Binding a helical face of a hemerythrin-like protein

The surface covered by our binder is a stretch of neighboring helices on the target, a hemerythrin-like domain-containing protein. Methionine, leucine and alanine side chains lie in the middle, with histidines and tryptophans toward one end and a pair of tyrosines and an arginine toward the other. The binder is a helical minibinder of 63 residues. All structures and binding effects here come from computation, not from measurement.

Target sequence: MTQEFDIRTQDMPATMRVLLDEYPRDSWEAHPGFREKTRHWLGAHEMFRRLGELVRRETELYLEKSRASDDFAGRLSYYGNALVANLHGHHTWEDKNYFPELSAADPRFDRGLEILEKDHQELDHVLDSFTRTANRAIKLIHLDENQAHEETGRLHGLAGTIETFLDRHLADEEELAVPIILHHRLRG

Starting binder sequence: DDDDDDEEIKKIILSSIENLLKELAEDGDEDLEKFIKYSRSLVKYYGDEELYEEAEEIIEKYL

A model of the two together, with the target as the first chain:
């Protein structure tokens, strides 16, 4: 087993979660500051969670011989492409625009925002490896299906890494950002 | 510079939405409606009117 990525396994520091105590997840929908822009942001995160799940499932179905090779290649191509492209665009926008807005509103959370920005850098490394491995698996399907099976095994591991990363990262991001937005009424 | 990066991100978003929705529709995939909803959330989060209008033109093909 190789550890090619510096993926964070540590919890966010407790000081980064102090506003979550005042604005727990189950209070968000009822809060008057919880507006459509925040709802849409959360909806984008659900897209990433679902794409990650679908990609992992497709690799499993292929490895179990429950998905025909050409069908797998097609589904891997469009689910994987959507996942990589949208995650890259989303976290780039967050680093450039969204996190600076949060930092300006409440500098107490700058350390947490820095942790999330570092997460985005590691995510890019994982996504790059995923893309190269996926492309290689697709090529091998038409050249040497035994090697395609082996490469898809590596891809399954990367898909699992992405899914676990998104579970932790997106949850931490939501639990940092939404309380700041509500506390300071950044959306009115 | 920053404007060029923003335009690159918008192109990526639009291309991804178009490719994803097209493939889901061609496969008759049961998740098409769900991903239309997610695509709208993604675009509205960015808050750019031009991006929204272009994305809605794409999405409208699959409603």
């Amino acid at each position: 087993m190789t550890q090619e990525f510096d993926i964070r396994t540590q919890d966010m520091p407790a000081t980064m979660r102090v506003l979550l105590d005042e604005y727990p997840r189950d209070s968000w929908e009822a809060h008057p500051g919880f507006r459509e822009k925040t709802r849409h942001w959360l909806g984008a995160h659900e897209m990433f969670r679902r794409l990650g799940e679908l990609v992992r499932r497709e690799t499993e179905l292929y490895l179990e011989k429950s998905r025909a090779s050409d069908d797998f290649a097609g589904r891997l191509s469009y689910y994987g492409n959507a996942l990589v492209a949208n995650l890259h665009g989303h976290h780039t926008w967050e680093d450039k625009n969204y996190f600076p807005e949060l930092s300006a509103a409440d500098p107490r959370f700058d350390r947490g925002l820095e942790i999330l920005e570092k997460d985005h850098q590691e995510l890019d490394h994982v996504l790059d490896s995923f893309t190269r491995t996926a492309n290689r698996a697709i090529k091998l399907i038409h050249l040497d299906e035994n090697q395609a099976h082996e490469e898809t095994g590596r891809l399954h591991g990367l898909a699992g890494t992405i899914e676990t990363f998104l579970d932790r990262h997106l949850a931490d991001e939501e639990e940092l950002a939404v309380p700041i937005i509500l506390h300071h009424r950044l959306r009115g | 510079d920053d404007d060029d990066d923003d335009e690159e991100i918008k192109k990526i978003i639009l291309s991804s939405i178009e490719n994803l929705l097209k493939e889901l529709a061609e496969d008759g995939d049961e998740d098409l409606e769900k991903f239309i909803k997610y695509s709208r959330s993604l675009v509205k989060y960015y808050g750019d009117e031009e991006l929204y209008e272009e994305a809605e033109e794409i999405i409208e093909k699959y409603l």

At the start, the binder's first helix lays L20, E23 and L24 against the target's tyrosine pair, Y78 and Y79, while binder S16 hydrogen-bonds to target N86. The second helix sets F35 and Y38 around target M47, and L42 against target A44 and N86. Further along, binder Y45 and Y46 both reach target H90 and W93. Each variant is made from, and compared with, the best design so far, which we call the baseline.

Y45→S, applied to the starting design, yields a much tighter predicted binder. The tyrosine, in the second helix, lies against target H40, W41, H90 and W93, and serine keeps only H40 and W41. Elsewhere, binder L20 gains target L51, while binder D27 and D29 give up polar contacts. One reading is that a large side chain crowds this end of the site, and a small one lets the binder settle better. This variant becomes the baseline.

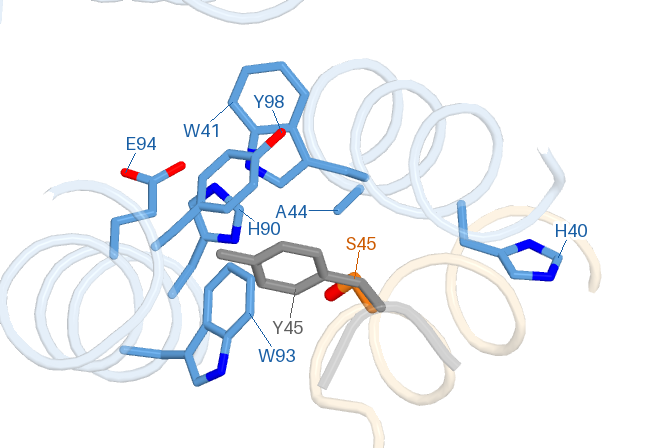
Y45→S near target H40, W41, H90 and W93, with the old side chain gray, the new one orange and target residues blue. Throughout, dashed lines are the polar contacts of just the one model drawn; the text goes by what most predictions agree on, which may be fewer bonds.

The L20→V change is predicted to hurt binding. From the first helix, leucine reaches target L51, Y79 and A82. Valine, a carbon shorter, loses A82, and binder L24 comes away from target Y79. A new salt bridge from binder E23 to target R75 does not make up the difference, which suggests that this hydrophobic patch needs leucine's shape.

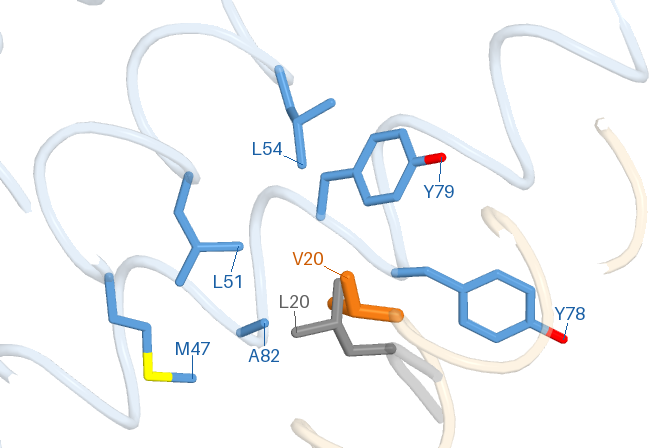
L20→V among target L51, Y78, Y79 and A82.

Carrying Y38→F, the binder is expected to bind less well than the baseline. Either ring, projecting from the second helix, rests on target E46, M47 and R50, though contacts shuffle around the first helix. The missing hydroxyl may matter because a ring with a polar group suits these charged neighbors, but the contacts do not establish that.

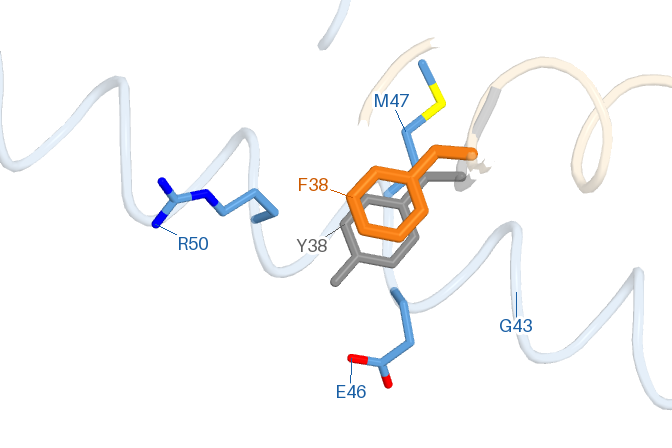
Y38→F beside target G43, E46, M47 and R50.

S41→D yields a tighter binder in the prediction. Serine at this second-helix position touches target H40 and G43. Aspartate keeps both and adds a hydrogen bond to H40, while binder F35 gains contact with target M47. A carboxylate is a good partner for a histidine NH, so the new bond is a plausible source of the gain. The baseline now carries Y45→S + S41→D.

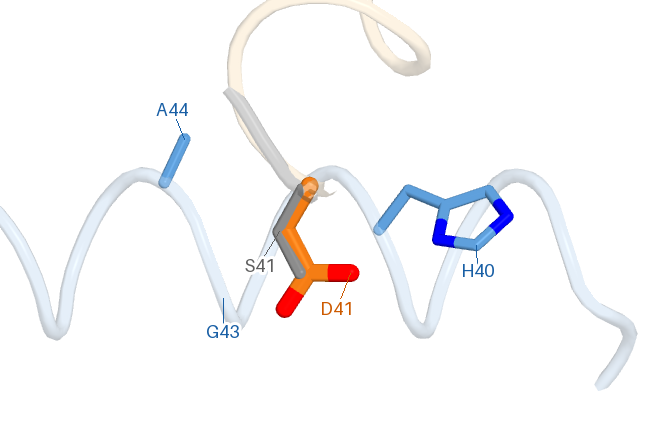
S41→D next to target H40, G43 and A44.

The L42→F change badly hurts predicted binding. Leucine sits in the middle of the interface, against target A44, M47 and N86. With phenylalanine, the binder cannot be placed reliably on the target, so there are no new contacts to interpret. Probably the rigid ring is too large for the space that leucine fills.

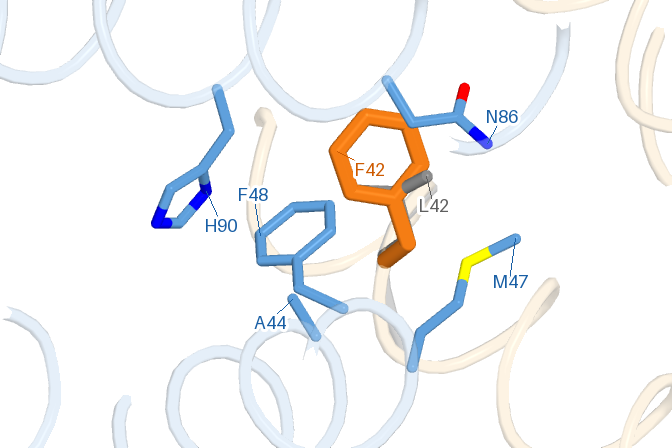
L42→F with target A44, M47, F48, N86 and H90.

With L24→F, the binder's modelled binding is impaired relative to the baseline. Leucine in the first helix touches target Y79, and phenylalanine keeps that contact while extending to target L54. The contacts do not explain the loss, but notice that touching more of the target need not improve a design.

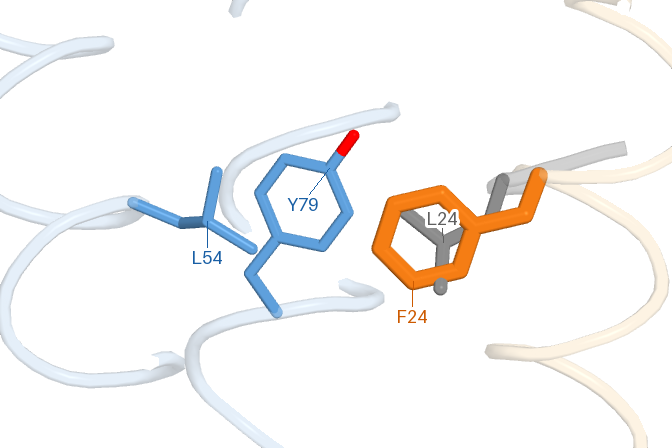
L24→F near target L54 and Y79.

D41→Y, applied to the baseline, gives a looser predicted binder. Tyrosine still lies against target H40 and G43, but the hydrogen bond to H40 is gone. Serine and tyrosine both lack that bond and both trail aspartate, which supports the inference that the polar interaction counts for more here than bulk.

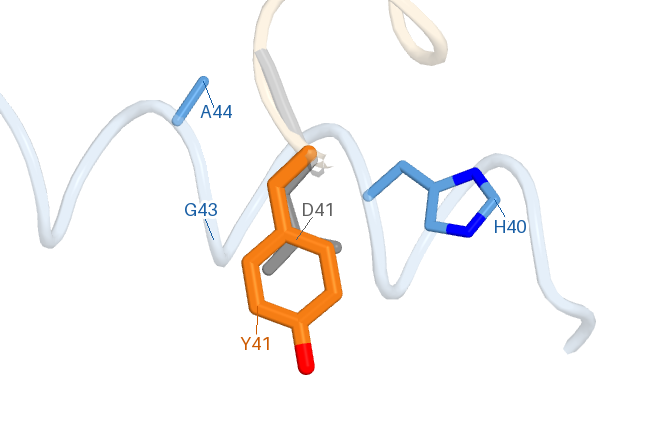
D41→Y alongside target H40, G43 and A44.

The E23→D change is computed to weaken binding. Glutamate in the first helix lies along target Y78 and Y79, whereas aspartate reaches only Y78. Binder L20 and L24 also lose target Y79, although binder D29 gains a hydrogen bond to it. Since the charge is unchanged, glutamate's extra methylene seems to help seat the helix against the tyrosines.

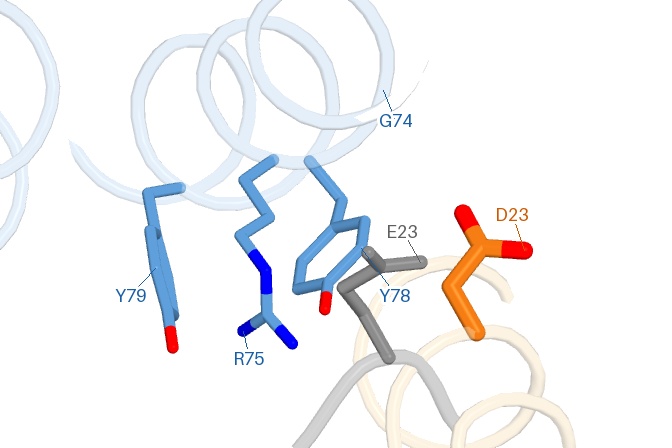
E23→D beside target R75, Y78 and Y79.

Carrying L20→I, the binder falls far below the baseline in predicted binding. Isoleucine meets the same target residues as leucine: L51, Y79 and A82. Yet, as with valine, binder L24 loses target Y79 and binder E23 pairs with target R75. Both replacements branch at the beta carbon, so bulk close to the backbone may disturb how this helix lies.

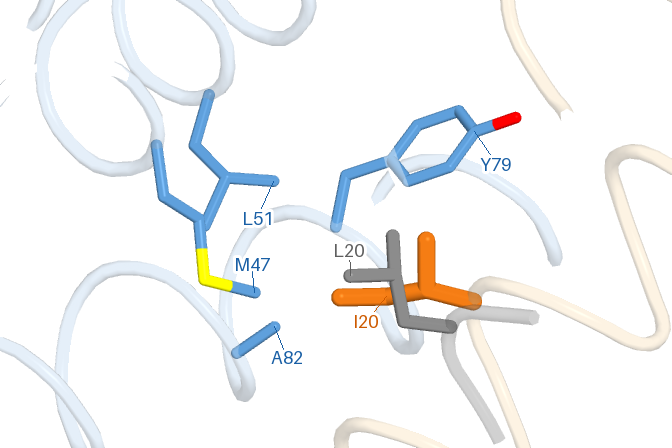
L20→I among target M47, L51, Y79 and A82.

S45→M is expected to yield a looser binder. In the baseline, serine touches just target W41. Methionine also reaches target H90 and W93, much as the original tyrosine does, and neighboring binder Y46 trades its packing against target H90 for a hydrogen bond to the backbone of target G89. Long side chains here may compete with binder Y46 for room, and serine stays.

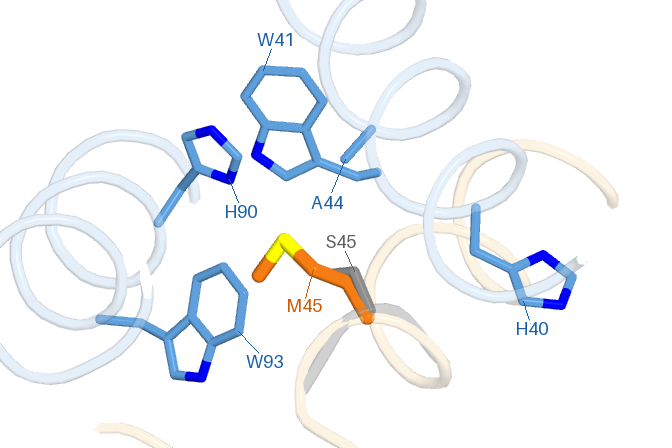
S45→M near target H40, W41, H90 and W93.

The D29→W change sharply reduces computed binding. This aspartate lies in the binder's loop and only grazes target L54, and tryptophan finds no lasting contact with the target. Direct contacts therefore say little about so large a loss. Aspartate may support the loop's shape, or its charge may suit target R75, its partner in the starting design.

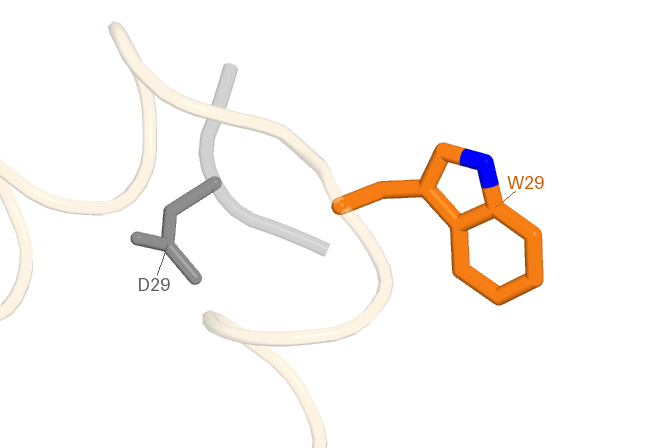
D29→W, with the old binder laid onto the new pose and no target residue close enough to draw.

Carrying Y38→W, the binder improves on the baseline in predicted binding. Tryptophan retains the contacts with target E46, M47 and R50 and extends to G43, while binder L42 gives up target M47. Glycine leaves a helix surface open, and the broad indole plausibly covers it. Like tyrosine, and unlike phenylalanine, tryptophan also has a polar group. The mutation joins the baseline.

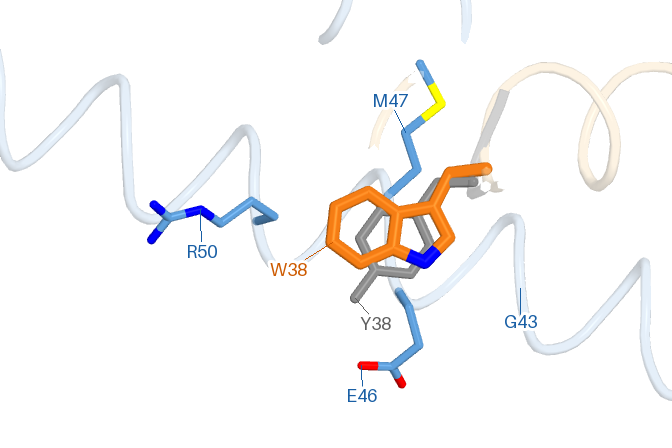
Y38→W against target G43, E46, M47 and R50.

Y46→Q, applied to this new baseline, yields a far looser binder by prediction. The second-helix tyrosine rests against target G89, H90 and W93 and hydrogen-bonds to the backbone of H90. With glutamine, no trustworthy arrangement of the complex emerges. Glutamine can form hydrogen bonds but has no aromatic ring, so the combination of ring and hydroxyl likely anchors this end.

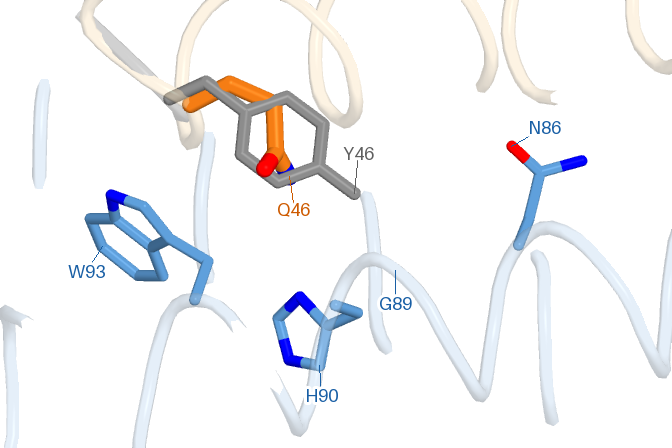
Y46→Q, with the variant laid onto the earlier design's pose, beside target N86, G89, H90 and W93.

The K44→H change is about neutral for modelled binding. Lysine and histidine each touch target H40 from the second helix, so a full positive charge appears unnecessary for this contact. The baseline keeps lysine.

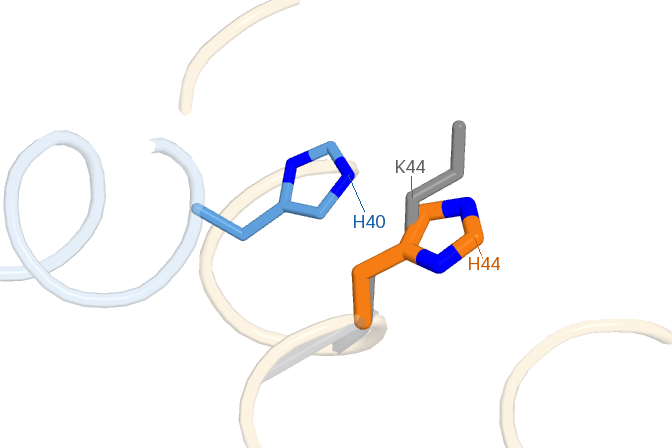
K44→H next to target H40.

With E23→I, the binder is greatly impaired in predicted binding. Glutamate in the current baseline touches target Y78. Isoleucine contacts target R75, Y78 and Y79, but the whole binder shifts: its L20 and D27 lose their hold on target Y78, and its distant S45 leaves target W41. A branched, uncharged side chain here seems to gain local contact at the expense of the overall fit.

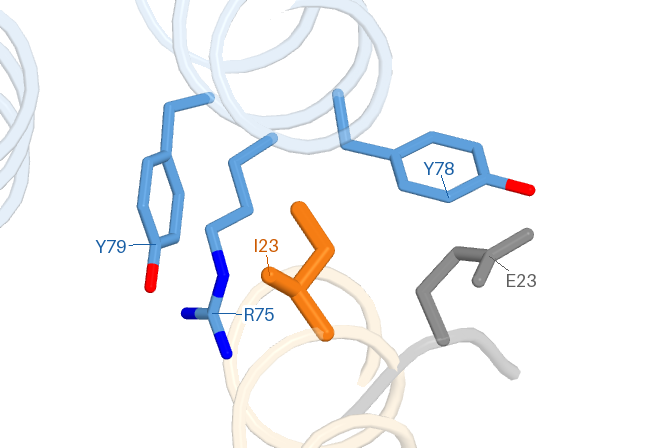
E23→I with target R75, Y78 and Y79.

I9→L yields a binder predicted to be roughly equivalent to the baseline. Early in the first helix, isoleucine only brushes target G89, while leucine settles against target H88 and G89. Elsewhere, the backbone of binder Y46 gains a hydrogen bond to target W93, and binder D29 loses its salt bridge to target R75. These changes may be small or may cancel, and isoleucine is retained.

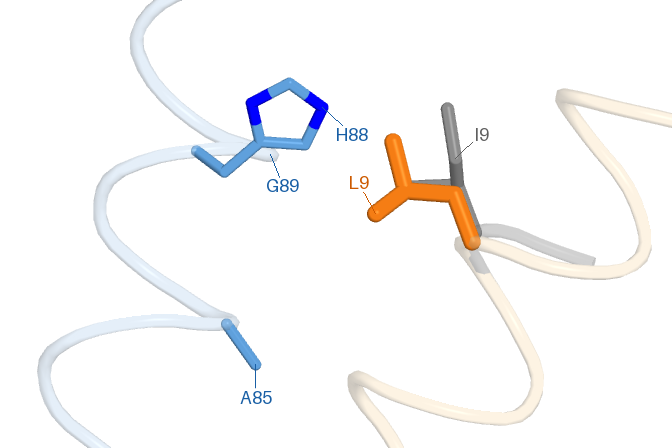
I9→L near target A85, H88 and G89.

The K44→T change makes little difference to computed binding. Threonine touches target H40 as lysine does, with the same gain at binder Y46 and loss at binder D29 seen in the previous variant. Since lysine, histidine and threonine fare alike, the position looks tolerant. The baseline is unchanged.

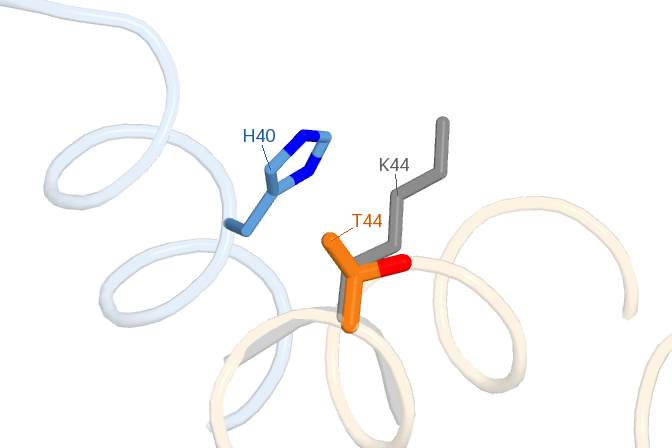
K44→T beside target H40.

Carrying S16→T, the binder is predicted to bind far more weakly than the baseline. Both side chains hydrogen-bond from the first helix to target N86. The salt bridge from binder D29 to target R75 disappears, but it also disappears in neutral variants, so it is a poor explanation. Threonine's extra methyl may be hard to accommodate here, although the contacts do not show this.

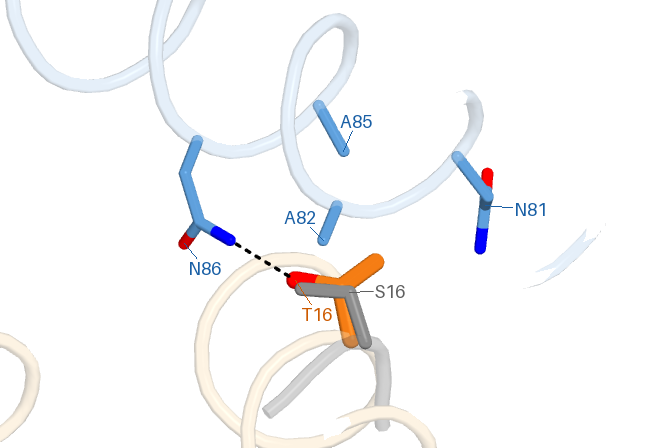
S16→T among target N81, A82, A85 and N86.

The best design overall carries Y45→S + S41→D + Y38→W. It is predicted to bind far better than the starting design, and its interface is modelled with confidence.

Final binder sequence: DDDDDDEEIKKIILSSIENLLKELAEDGDEDLEKFIKWSRDLVKSYGDEELYEEAEEIIEKYL

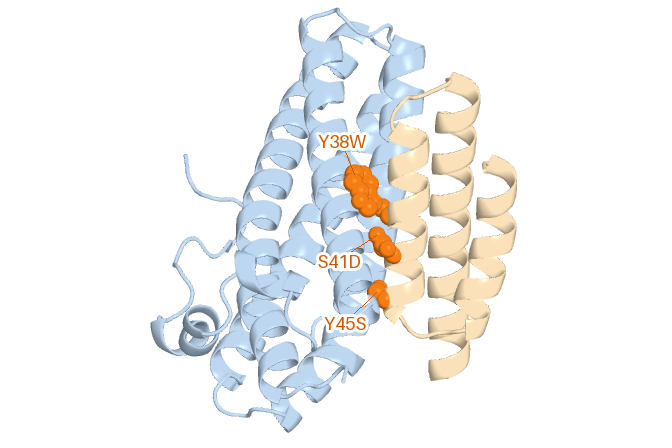
The whole final complex, with the target pale blue, the binder pale orange and the side chains that differ from the start as orange spheres.

What, then, does this target want? On the binder's second helix, the predictions favor a broad aromatic at 38, best of those tried tryptophan, over target G43, E46, M47 and R50. They favor aspartate at 41 to bond with target H40, leucine at 42 against target A44 and N86, and tyrosine at 46 against target H90 and W93, with a small serine beside it at 45. On the first helix, they favor serine at 16 for target N86, and leucines at 20 and 24 with glutamate at 23 along the target's tyrosines. In the final model, binder F35 covers target M47, L51 and L54, and binder aspartates pair with target R50, R75 and K96, though of these only D29 is tested by mutation.

Binder positions 9 and 44 tolerate the replacements tried. The predictions go most strongly against threonine at 16, isoleucine at 20 or 23, tryptophan in the loop at 29, phenylalanine at 42 and glutamine at 46. More generally, they favor keeping beta-branched side chains out of positions 16, 20 and 23, and reserving extra bulk for position 38, where the target appears to have room for it.